The starting design was a nanobody (VHH) modelled against a bacterial OmpR/PhoB-type domain-containing protein. It sat mainly on its CDR2 loop, which lay across a patch of the target formed from helices, strands and loops. All structures and outcomes described here were computed, and none was measured in an experiment.

Target sequence: MSQLVTRQGKKITLKPREYELLEYLMRHAGQVVTRTMLLEDVWDFHFDPQTSVVESHISRLRSKIDRGFPVELLATIRGAGYRLGGD

Starting nanobody: EVQLVESGGGVVQPGRSLRLSCAASGFTGSRYNMHWVRQAPGKGLEWIGNIFYFGIARYNPSLKSLVTISRDDSTNTLYLQMNSLRAEDTAIYYCARGEKGAIGMEEIDYWGKGTLVTVSS

Predicted structure:
Amino acid sequence: MSQLVTRQGKKITLKPREYELLEYLMRHAGQVVTRTMLLEDVWDFHFDPQTSVVESHISRLRSKIDRGFPVELLATIRGAGYRLGGD
Amino acid sequence: EVQLVESGGGVVQPGRSLRLSCAASGFTGSRYNMHWVRQAPGKGLEWIGNIFYFGIARYNPSLKSLVTISRDDSTNTLYLQMNSLRAEDTAIYYCARGEKGAIGMEEIDYWGKGTLVTVSS
């Protein structure tokens, strides 16, 4: 189970769910991914669990891949969802 | 024309480190997903990892090799750093260009000619 990524040579270790989240966002790079898409496709929840699981994992992923770097790759698109990789 | 030229291969003793380079021309490397792939003697292709156009690299979870992929956008060059080399790391190492949405090898459209790394006592 590989959970290592690097950015600009820096090793970033991700927990399994964080890595799955990143991989999903990479498959949709440049596209807005909604909270519902993430619940269904990463967590296999086909209902709203009324938890902050998506938001918590997005926050942890962002802190690992963007903290300390000049360009932020993981954006929150208010009212819509999340996007990795810009425009 | 698109070209990928690998360099830095050669004979190296076990336990040592080696950095391979891949000079890209005819396109901007940071606009594509770039891959490293190797082929050991008598074996099939083994995906090492890639670096996405936005700069995050990921690696084959089956590899125990200590490898790191990076790039220098100012020189349009991709790198593969290999540490603690072993005899089983002997292979021809290729760099390759992939489509933006590709994960793994599935949409590679251009390959380099490869550079041979021999790990020998």
């Amino acid at each position: 189970m590989s959970q290592l990524v690097t950015r600009q040579g820096k090793k970033i270790t991700l927990k399994p769910r964080e890595y799955e989240l990143l991989e999903y966002l990479m498959r949709h790079a440049g596209q807005v991914v909604t909270r519902t898409m993430l619940l269904e496709d990463v967590w296999d929840f086909h209902f709203d669990p009324q938890t902050s699981v998506v938001e918590s994992h997005i926050s942890r992923l962002r802190s690992k891949i963007d903290r300390g770097f000049p360009v932020e790759l993981l954006a929150t698109i208010r009212g819509a969802g999340y996007r990795l990789g810009g425009d | 024309e698109v070209q990928l030229v690998e360099s830095g291969g050669g004979v190296v003793q076990p336990g040592r480190s080696l950095r391979l380079s891949c000079a890209a021309s005819g396109f901007t490397g940071s606009r594509y997903n770039m891959h490293w792939v190797r082929q050991a003697p008598g074996k099939g292709l083994e995906w090492i990892g890639n670096i996405f156009y936005f700069g995050i690299a990921r690696y084959n979870p089956s590899l125990k090799s200590l490898v790191t992929i990076s790039r220098d956008d100012s020189t349009n060059t991709l790198y593969l750093q290999m540490n603690s080399l072993r005899a089983e790391d002997t292979a021809i190492y290729y760099c390759a260009r992939g489509e933006k949405g590709a994960i793994g090898m599935e949409e590679i459209d251009y390959w380099g000619k490869g550079t041979l790394v021999t790990v020998s006592s």

Numbering runs sequentially along each chain, without an antibody scheme. In CDR2, Phe52 and Arg58 rested against target Met26, and Tyr53 against target Ala29. Binder Phe54 lay on target Met26, Leu73, Leu84 and Gly85, while binder Ile56 nestled among target Val5, Arg7, Met26, Ile65 and Leu73. Binder Ala57 shared a backbone hydrogen bond with target Thr6, and binder Tyr59 hydrogen-bonded to that threonine while touching it and the adjacent Val5. From CDR3, Ile103 leaned on target Arg27. Each variant carried one swap made on the incumbent, the best design up to that point, and was compared with it.

The first variant carried Gly98Ser in CDR3, and computed binding went up. Neither residue had a lasting contact with the target, but binder Ile103 gained packing against target Met26, and binder Glu107 formed a salt bridge with target Arg27. Serine is less flexible than glycine and may have steadied the loop. This variant became the incumbent.

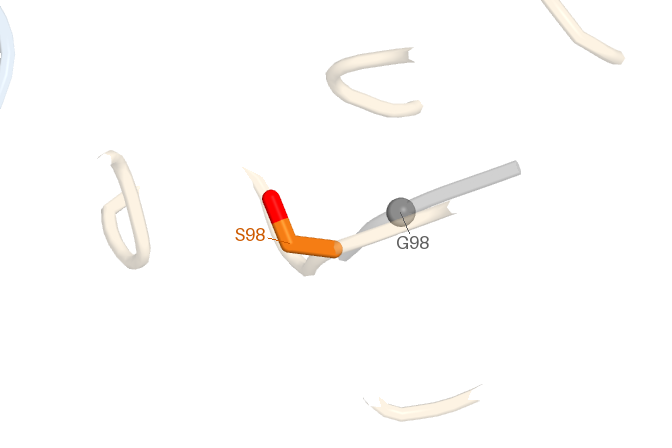
Gly98Ser, with the old side chain gray and the new one orange; target residues are blue in close-ups, but none was near enough to draw here. Dashes in these pictures mark polar contacts in a single prediction; the text counts only contacts that most of the models share.

Arg58Met, in CDR2, came out behind in the prediction. In the incumbent, the arginine hydrogen-bonded to target Tyr19 and formed a salt bridge with target Glu23. Methionine lay against target Val5, Tyr19, Glu23 and Met26 but made neither polar interaction. Broader packing apparently could not replace a well-matched charge, and arginine stayed.

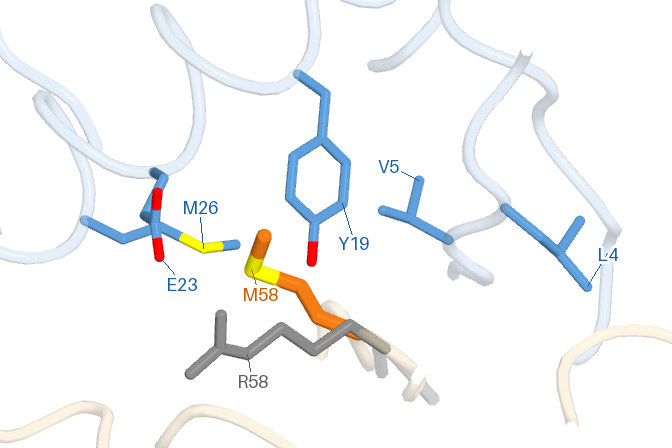
Arg58Met beside target Leu4, Val5, Tyr19, Glu23 and Met26.

With Gly29Phe in the binder's CDR1, computed binding went up sharply. The position had no steady contact with the target before or after. Elsewhere, binder Phe52 gained contact with target Ala29 and binder Arg58 with target Met26, while the salt bridge from binder Glu107 disappeared. The ring may have braced the nanobody's own loops, though the contacts did not establish this. The swap was carried forward alongside Ser98.

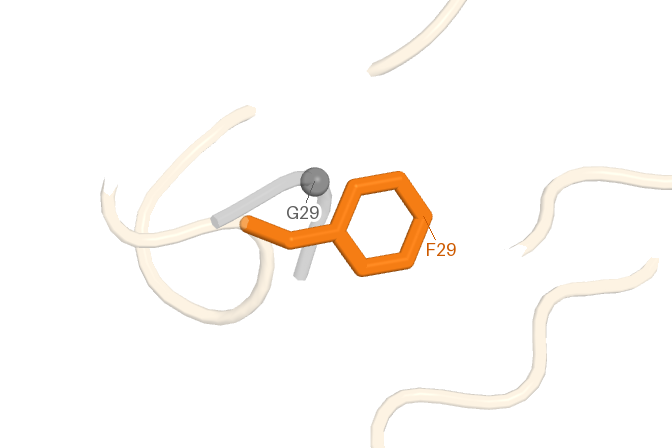
Gly29Phe, with no target residue close enough to draw.

The CDR2 swap Tyr53Arg came out far behind in the prediction and was dropped. Tyrosine had rested on target Ala29 and Gly85 and hydrogen-bonded to the latter's backbone. Arginine traded these for a salt bridge with target Asp87, and the packing of binder Ile56 and Ile103 also shifted. A charge pair competes with water, and here it was probably worth less than a seated ring.

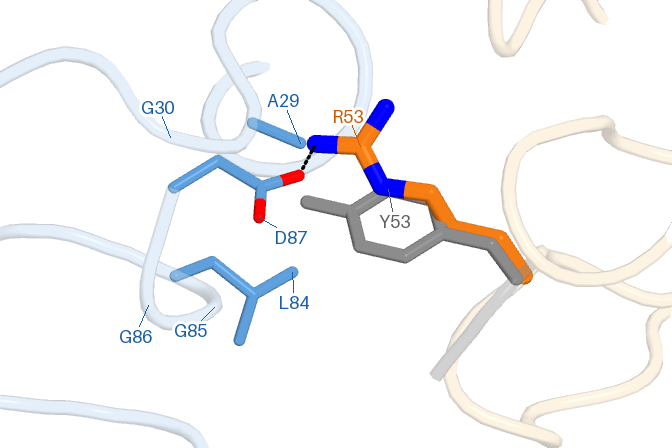
Tyr53Arg near target Ala29, Gly30, Gly85 and Asp87.

Computed binding went down steeply with Arg58Glu. The incumbent's arginine engaged target Tyr19, Glu23 and Met26, whereas the variant could not be placed reliably on the target, so its contacts were unknown. Putting a negative charge where a positive one had paired with target Glu23 was a plausible cause. The incumbent stood.

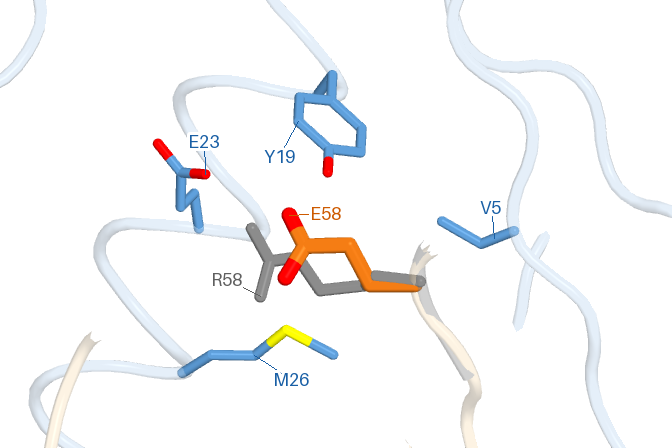
Arg58Glu laid onto the earlier design's pose, with target Val5, Tyr19, Glu23 and Met26.

Phe52Asp, also in CDR2, came out behind in the prediction and was not kept. The phenylalanine had touched target Met26 and Ala29. Aspartate reached only the methionine, although binder Arg58 gained packing against target Tyr19. A carboxylate is costly to pull out of water, which probably made it a poor neighbour for this nonpolar surface.

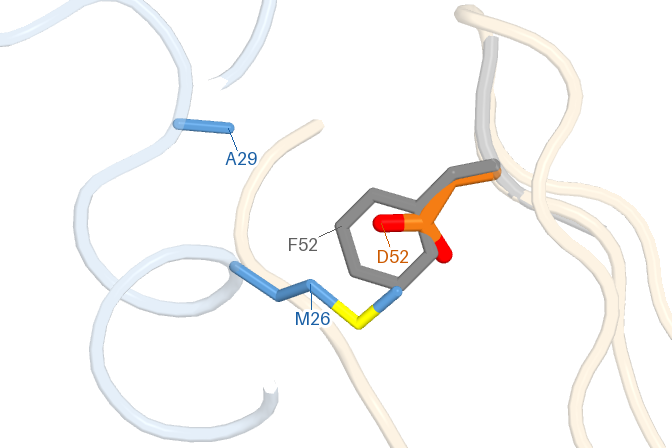
Phe52Asp next to target Met26 and Ala29.

In CDR3, Ile103Phe sent computed binding down. Both side chains lay against the target's helical Glu23, Met26 and Arg27, so the contacts did not explain the loss. A flat ring may simply have fitted the helix less well than the smaller, branched isoleucine, which remained.

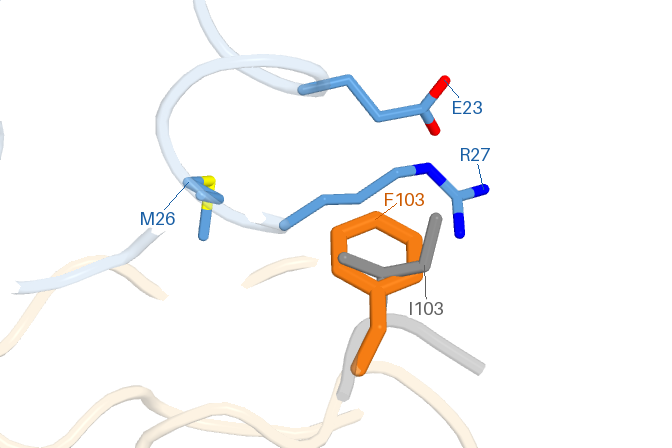
Ile103Phe against target Glu23, Met26 and Arg27.

The variant with Lys100Gly, in the same loop, came out far behind in the prediction. Lysine had only grazed target Met26 and Ala29, and glycine grazed the alanine alone. So small a contact change hardly accounted for the result; perhaps glycine loosened CDR3. Lysine was retained.

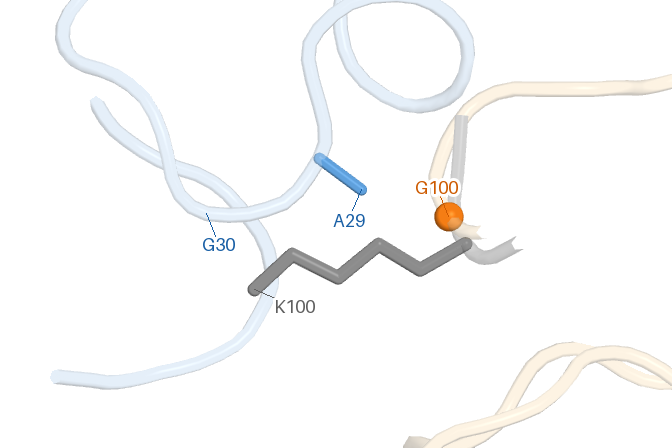
Lys100Gly near target Ala29 and Gly30.

When Ile56His was made in CDR2, computed binding went down by a wide margin. Isoleucine had occupied the largely nonpolar hollow lined by target Val5, Arg7, Met26, Ile65 and Leu73. The histidine variant yielded no trustworthy arrangement of the complex and was set aside. A polar, flat ring was presumably ill suited to that hollow.

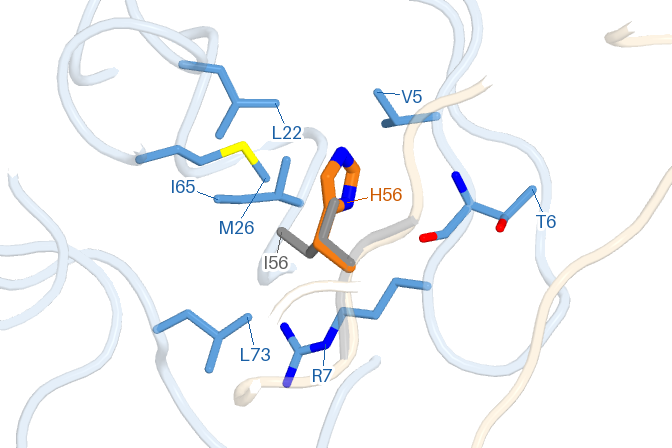
Ile56His laid onto the earlier design's pose, among target Val5, Arg7, Met26, Ile65 and Leu73.

Phe52Met came out ahead in the prediction and joined Ser98 and Phe29 in the incumbent. Methionine kept the contact with target Met26 and gave up the one with target Ala29, just as aspartate had. Since the two swaps had the same partner and opposite outcomes, side-chain chemistry probably made the difference: a flexible, nonpolar chain could settle against the target's methionine without burying a charge.

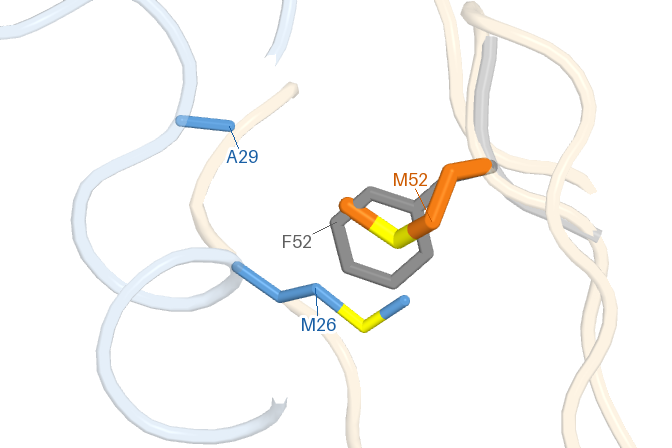
Phe52Met next to target Met26 and Ala29.

With Phe54Ser in CDR2, computed binding went down heavily. The ring had spanned target Met26, Leu73, Leu84 and Gly85, of which serine touched only Leu73. Binder Met52 gained contact with target Leu84, and binder Tyr53 bonded to the backbone of target Gly86, but these additions apparently fell well short of replacing a broad hydrophobic surface. Phenylalanine stayed.

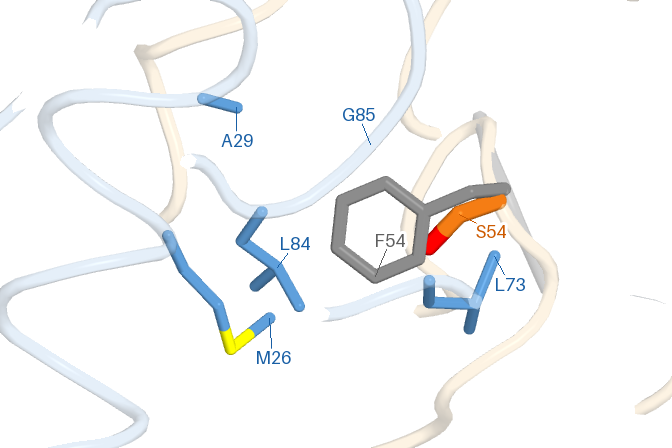
Phe54Ser with target Met26, Ala29, Leu73, Leu84 and Gly85.

Gly101Glu, in CDR3, came out far behind in the prediction and was discarded. Old and new residues alike merely brushed target Met26 and Arg27. Over in CDR2, Phe54 lost target Met26, Ile56 exchanged target Val5 for Leu22, and Tyr59 picked up target Leu4. These shifts gave no clear explanation, but the loop may have needed glycine's small size or backbone freedom.

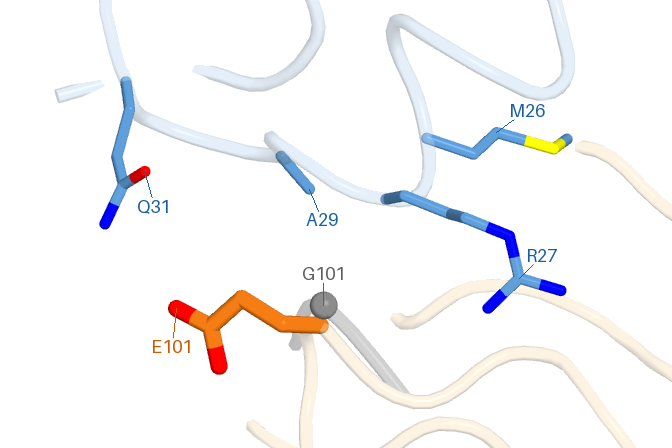
Gly101Glu near target Met26, Arg27, Ala29 and Gln31.

Ile56Leu left computed binding about the same, so the incumbent kept isoleucine. Leucine held all of isoleucine's partners and added target Leu22, while binder Tyr59 gained target Leu4 and binder Phe54 lost target Met26. The hollow seemed to accept either branching pattern in an aliphatic side chain of this size.

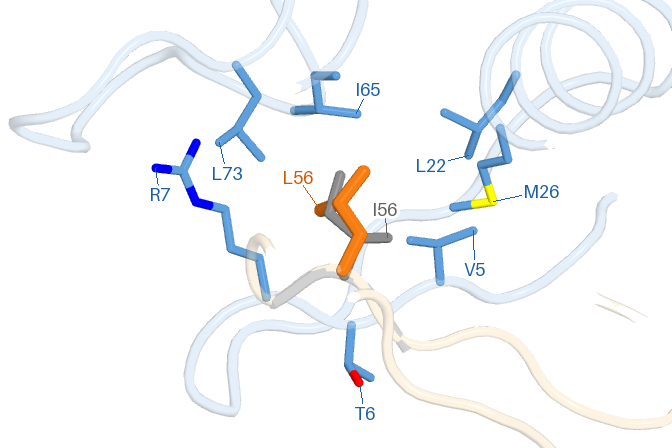
Ile56Leu among target Val5, Arg7, Leu22, Met26, Ile65 and Leu73.

The CDR2 variant Tyr59Thr came out roughly level in the prediction and was not adopted. Tyrosine's packing and hydrogen bond with target Thr6 gave way to a bond between the threonine's backbone and that of target Leu4. One attachment to the strand may have stood in for another. Binder Phe54 also lost target Met26, and binder Ile56 lost target Val5, which suggested that those same losses were not enough to explain the Gly101Glu result.

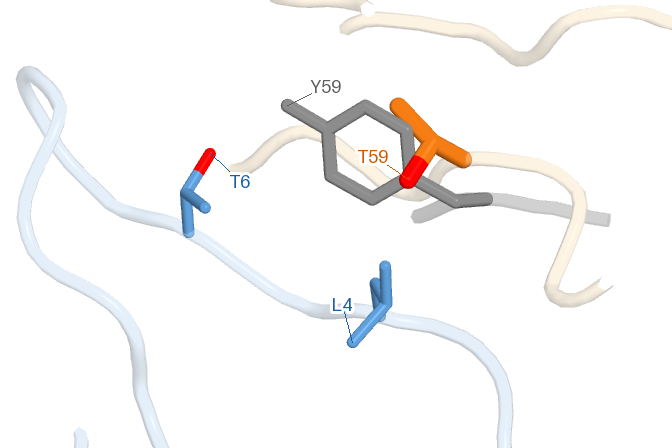
Tyr59Thr alongside target Leu4 and Thr6.

Ala102Gln, in CDR3, made no real difference to computed binding. Neither side chain engaged the target in a sustained way, so the longer, polar glutamine probably had room to sit harmlessly. The incumbent was unchanged.

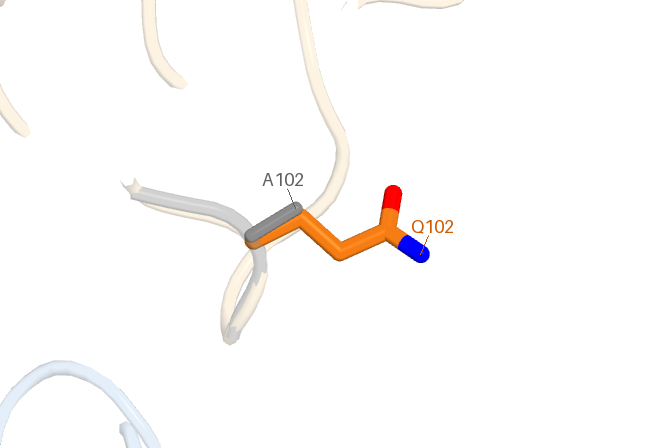
Ala102Gln, with no target residue close enough to draw.

Ile56Tyr came out far behind in the prediction and was rejected. Tyrosine kept packing against target Arg7, Met26, Ile65 and Leu73, and it added hydrogen bonds to target Arg7, Asp66 and the Ile65 backbone. It lost target Val5, however, and binder Phe54 lost target Met26. Together with the histidine and leucine variants, this suggested that a compact aliphatic fit mattered more here than extra hydrogen bonds, which must first displace bonds to water.

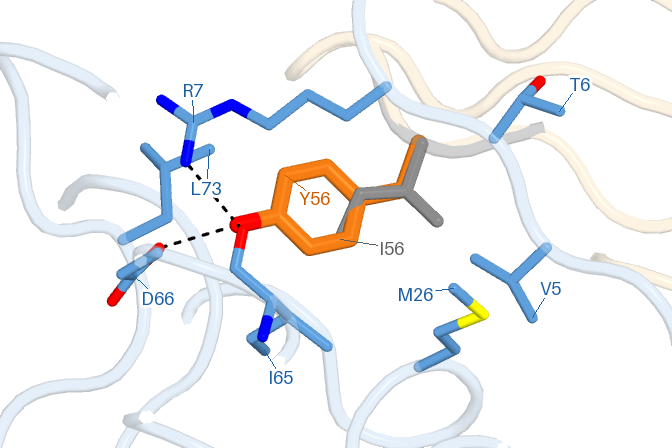
Ile56Tyr among target Val5, Arg7, Met26, Ile65, Asp66 and Leu73.

Computed binding went down with Phe54Ile, and the ring stayed in place. Isoleucine held on to target Leu73 and Leu84 but missed target Met26 and Gly85, while binder Ile56 traded target Arg7 for Leu22. The loss was milder than with serine, consistent with hydrophobicity doing part of the work and the ring's reach doing the rest.

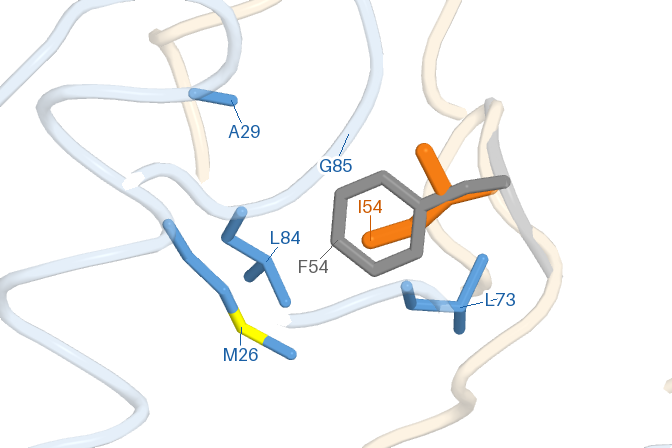
Phe54Ile with target Met26, Ala29, Leu73, Leu84 and Gly85.

Gly101Phe drove computed binding far down and was not carried forward. Where glycine had scarcely met the target, phenylalanine pressed against target Glu23, Met26 and Arg27, the surface already used by binder Ile103. That isoleucine lost target Met26, binder Ile56 lost target Val5, and binder Tyr59 gained target Leu4. Since a charged and an aromatic replacement both fared badly, crowding or backbone strain seemed a likelier shared cause than charge.

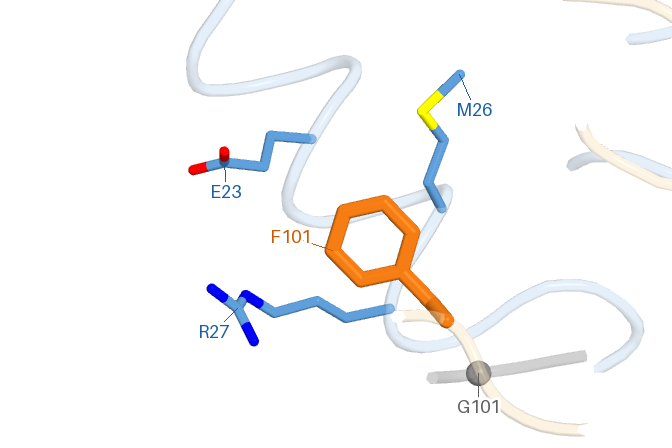
Gly101Phe against target Glu23, Met26 and Arg27.

Arg58Glu, now made on the incumbent containing Met52, again came out far behind in the prediction and was dropped. This time its contacts could be read. Glutamate kept the hydrogen bond to target Tyr19 and the packing against target Met26, but it placed a like charge beside target Glu23 where the salt bridge had been. Binder Phe54 and Ile56 both lost target Met26, while binder Tyr53 gained a bond to the backbone of target Gly86. The order at this position, positive over neutral over negative, pointed to charge as the deciding property.

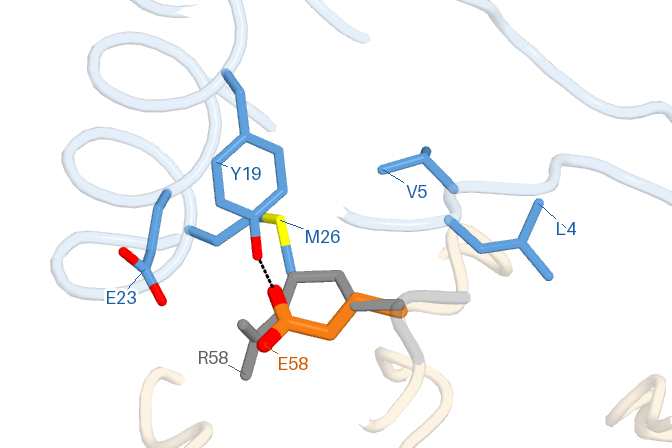
Arg58Glu beside target Leu4, Val5, Tyr19, Glu23 and Met26.

The best design overall combined Gly29Phe, Phe52Met and Gly98Ser. It came out far ahead of the start in the prediction, and its interface was modelled with confidence.

Final nanobody: EVQLVESGGGVVQPGRSLRLSCAASGFTFSRYNMHWVRQAPGKGLEWIGNIMYFGIARYNPSLKSLVTISRDDSTNTLYLQMNSLRAEDTAIYYCARSEKGAIGMEEIDYWGKGTLVTVSS

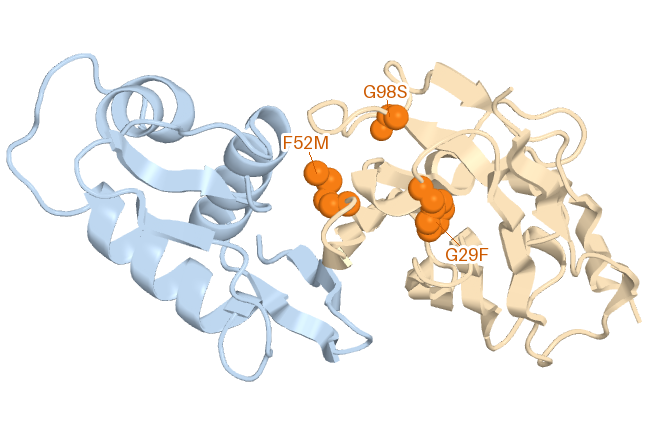
The whole final complex, with the target pale blue, the binder pale orange and the side chains that differ from the start as orange spheres.

Against this target, the predictions favored a binder whose CDR2 covered the nonpolar patch around target Met26 and Leu73. On the binder, that meant a broad hydrophobic ring at 54, isoleucine or leucine at 56, and methionine in preference to phenylalanine at 52. Around this core they favored binder Tyr53, which in the final model lay on target Ala29 and bonded to the backbone of target Gly30, and binder Arg58, paired with target Glu23 and Tyr19. Binder Ala57 and Tyr59 attached the loop to the target strand at Thr6, with threonine tolerated at 59.

Beyond CDR2, the predictions favored binder Ile103 against the target helix and several binder residues with little or no direct contact: Phe29, Ser98, Lys100 and Gly101. Binder position 102 accepted alanine or glutamine. The choices to avoid, by the same predictions, were an acidic residue at 52 or 58, removal of the positive charge at 58, arginine at 53, a smaller side chain at 54, a polar ring at 56, glycine at 100, bulk at 101 and phenylalanine at 103.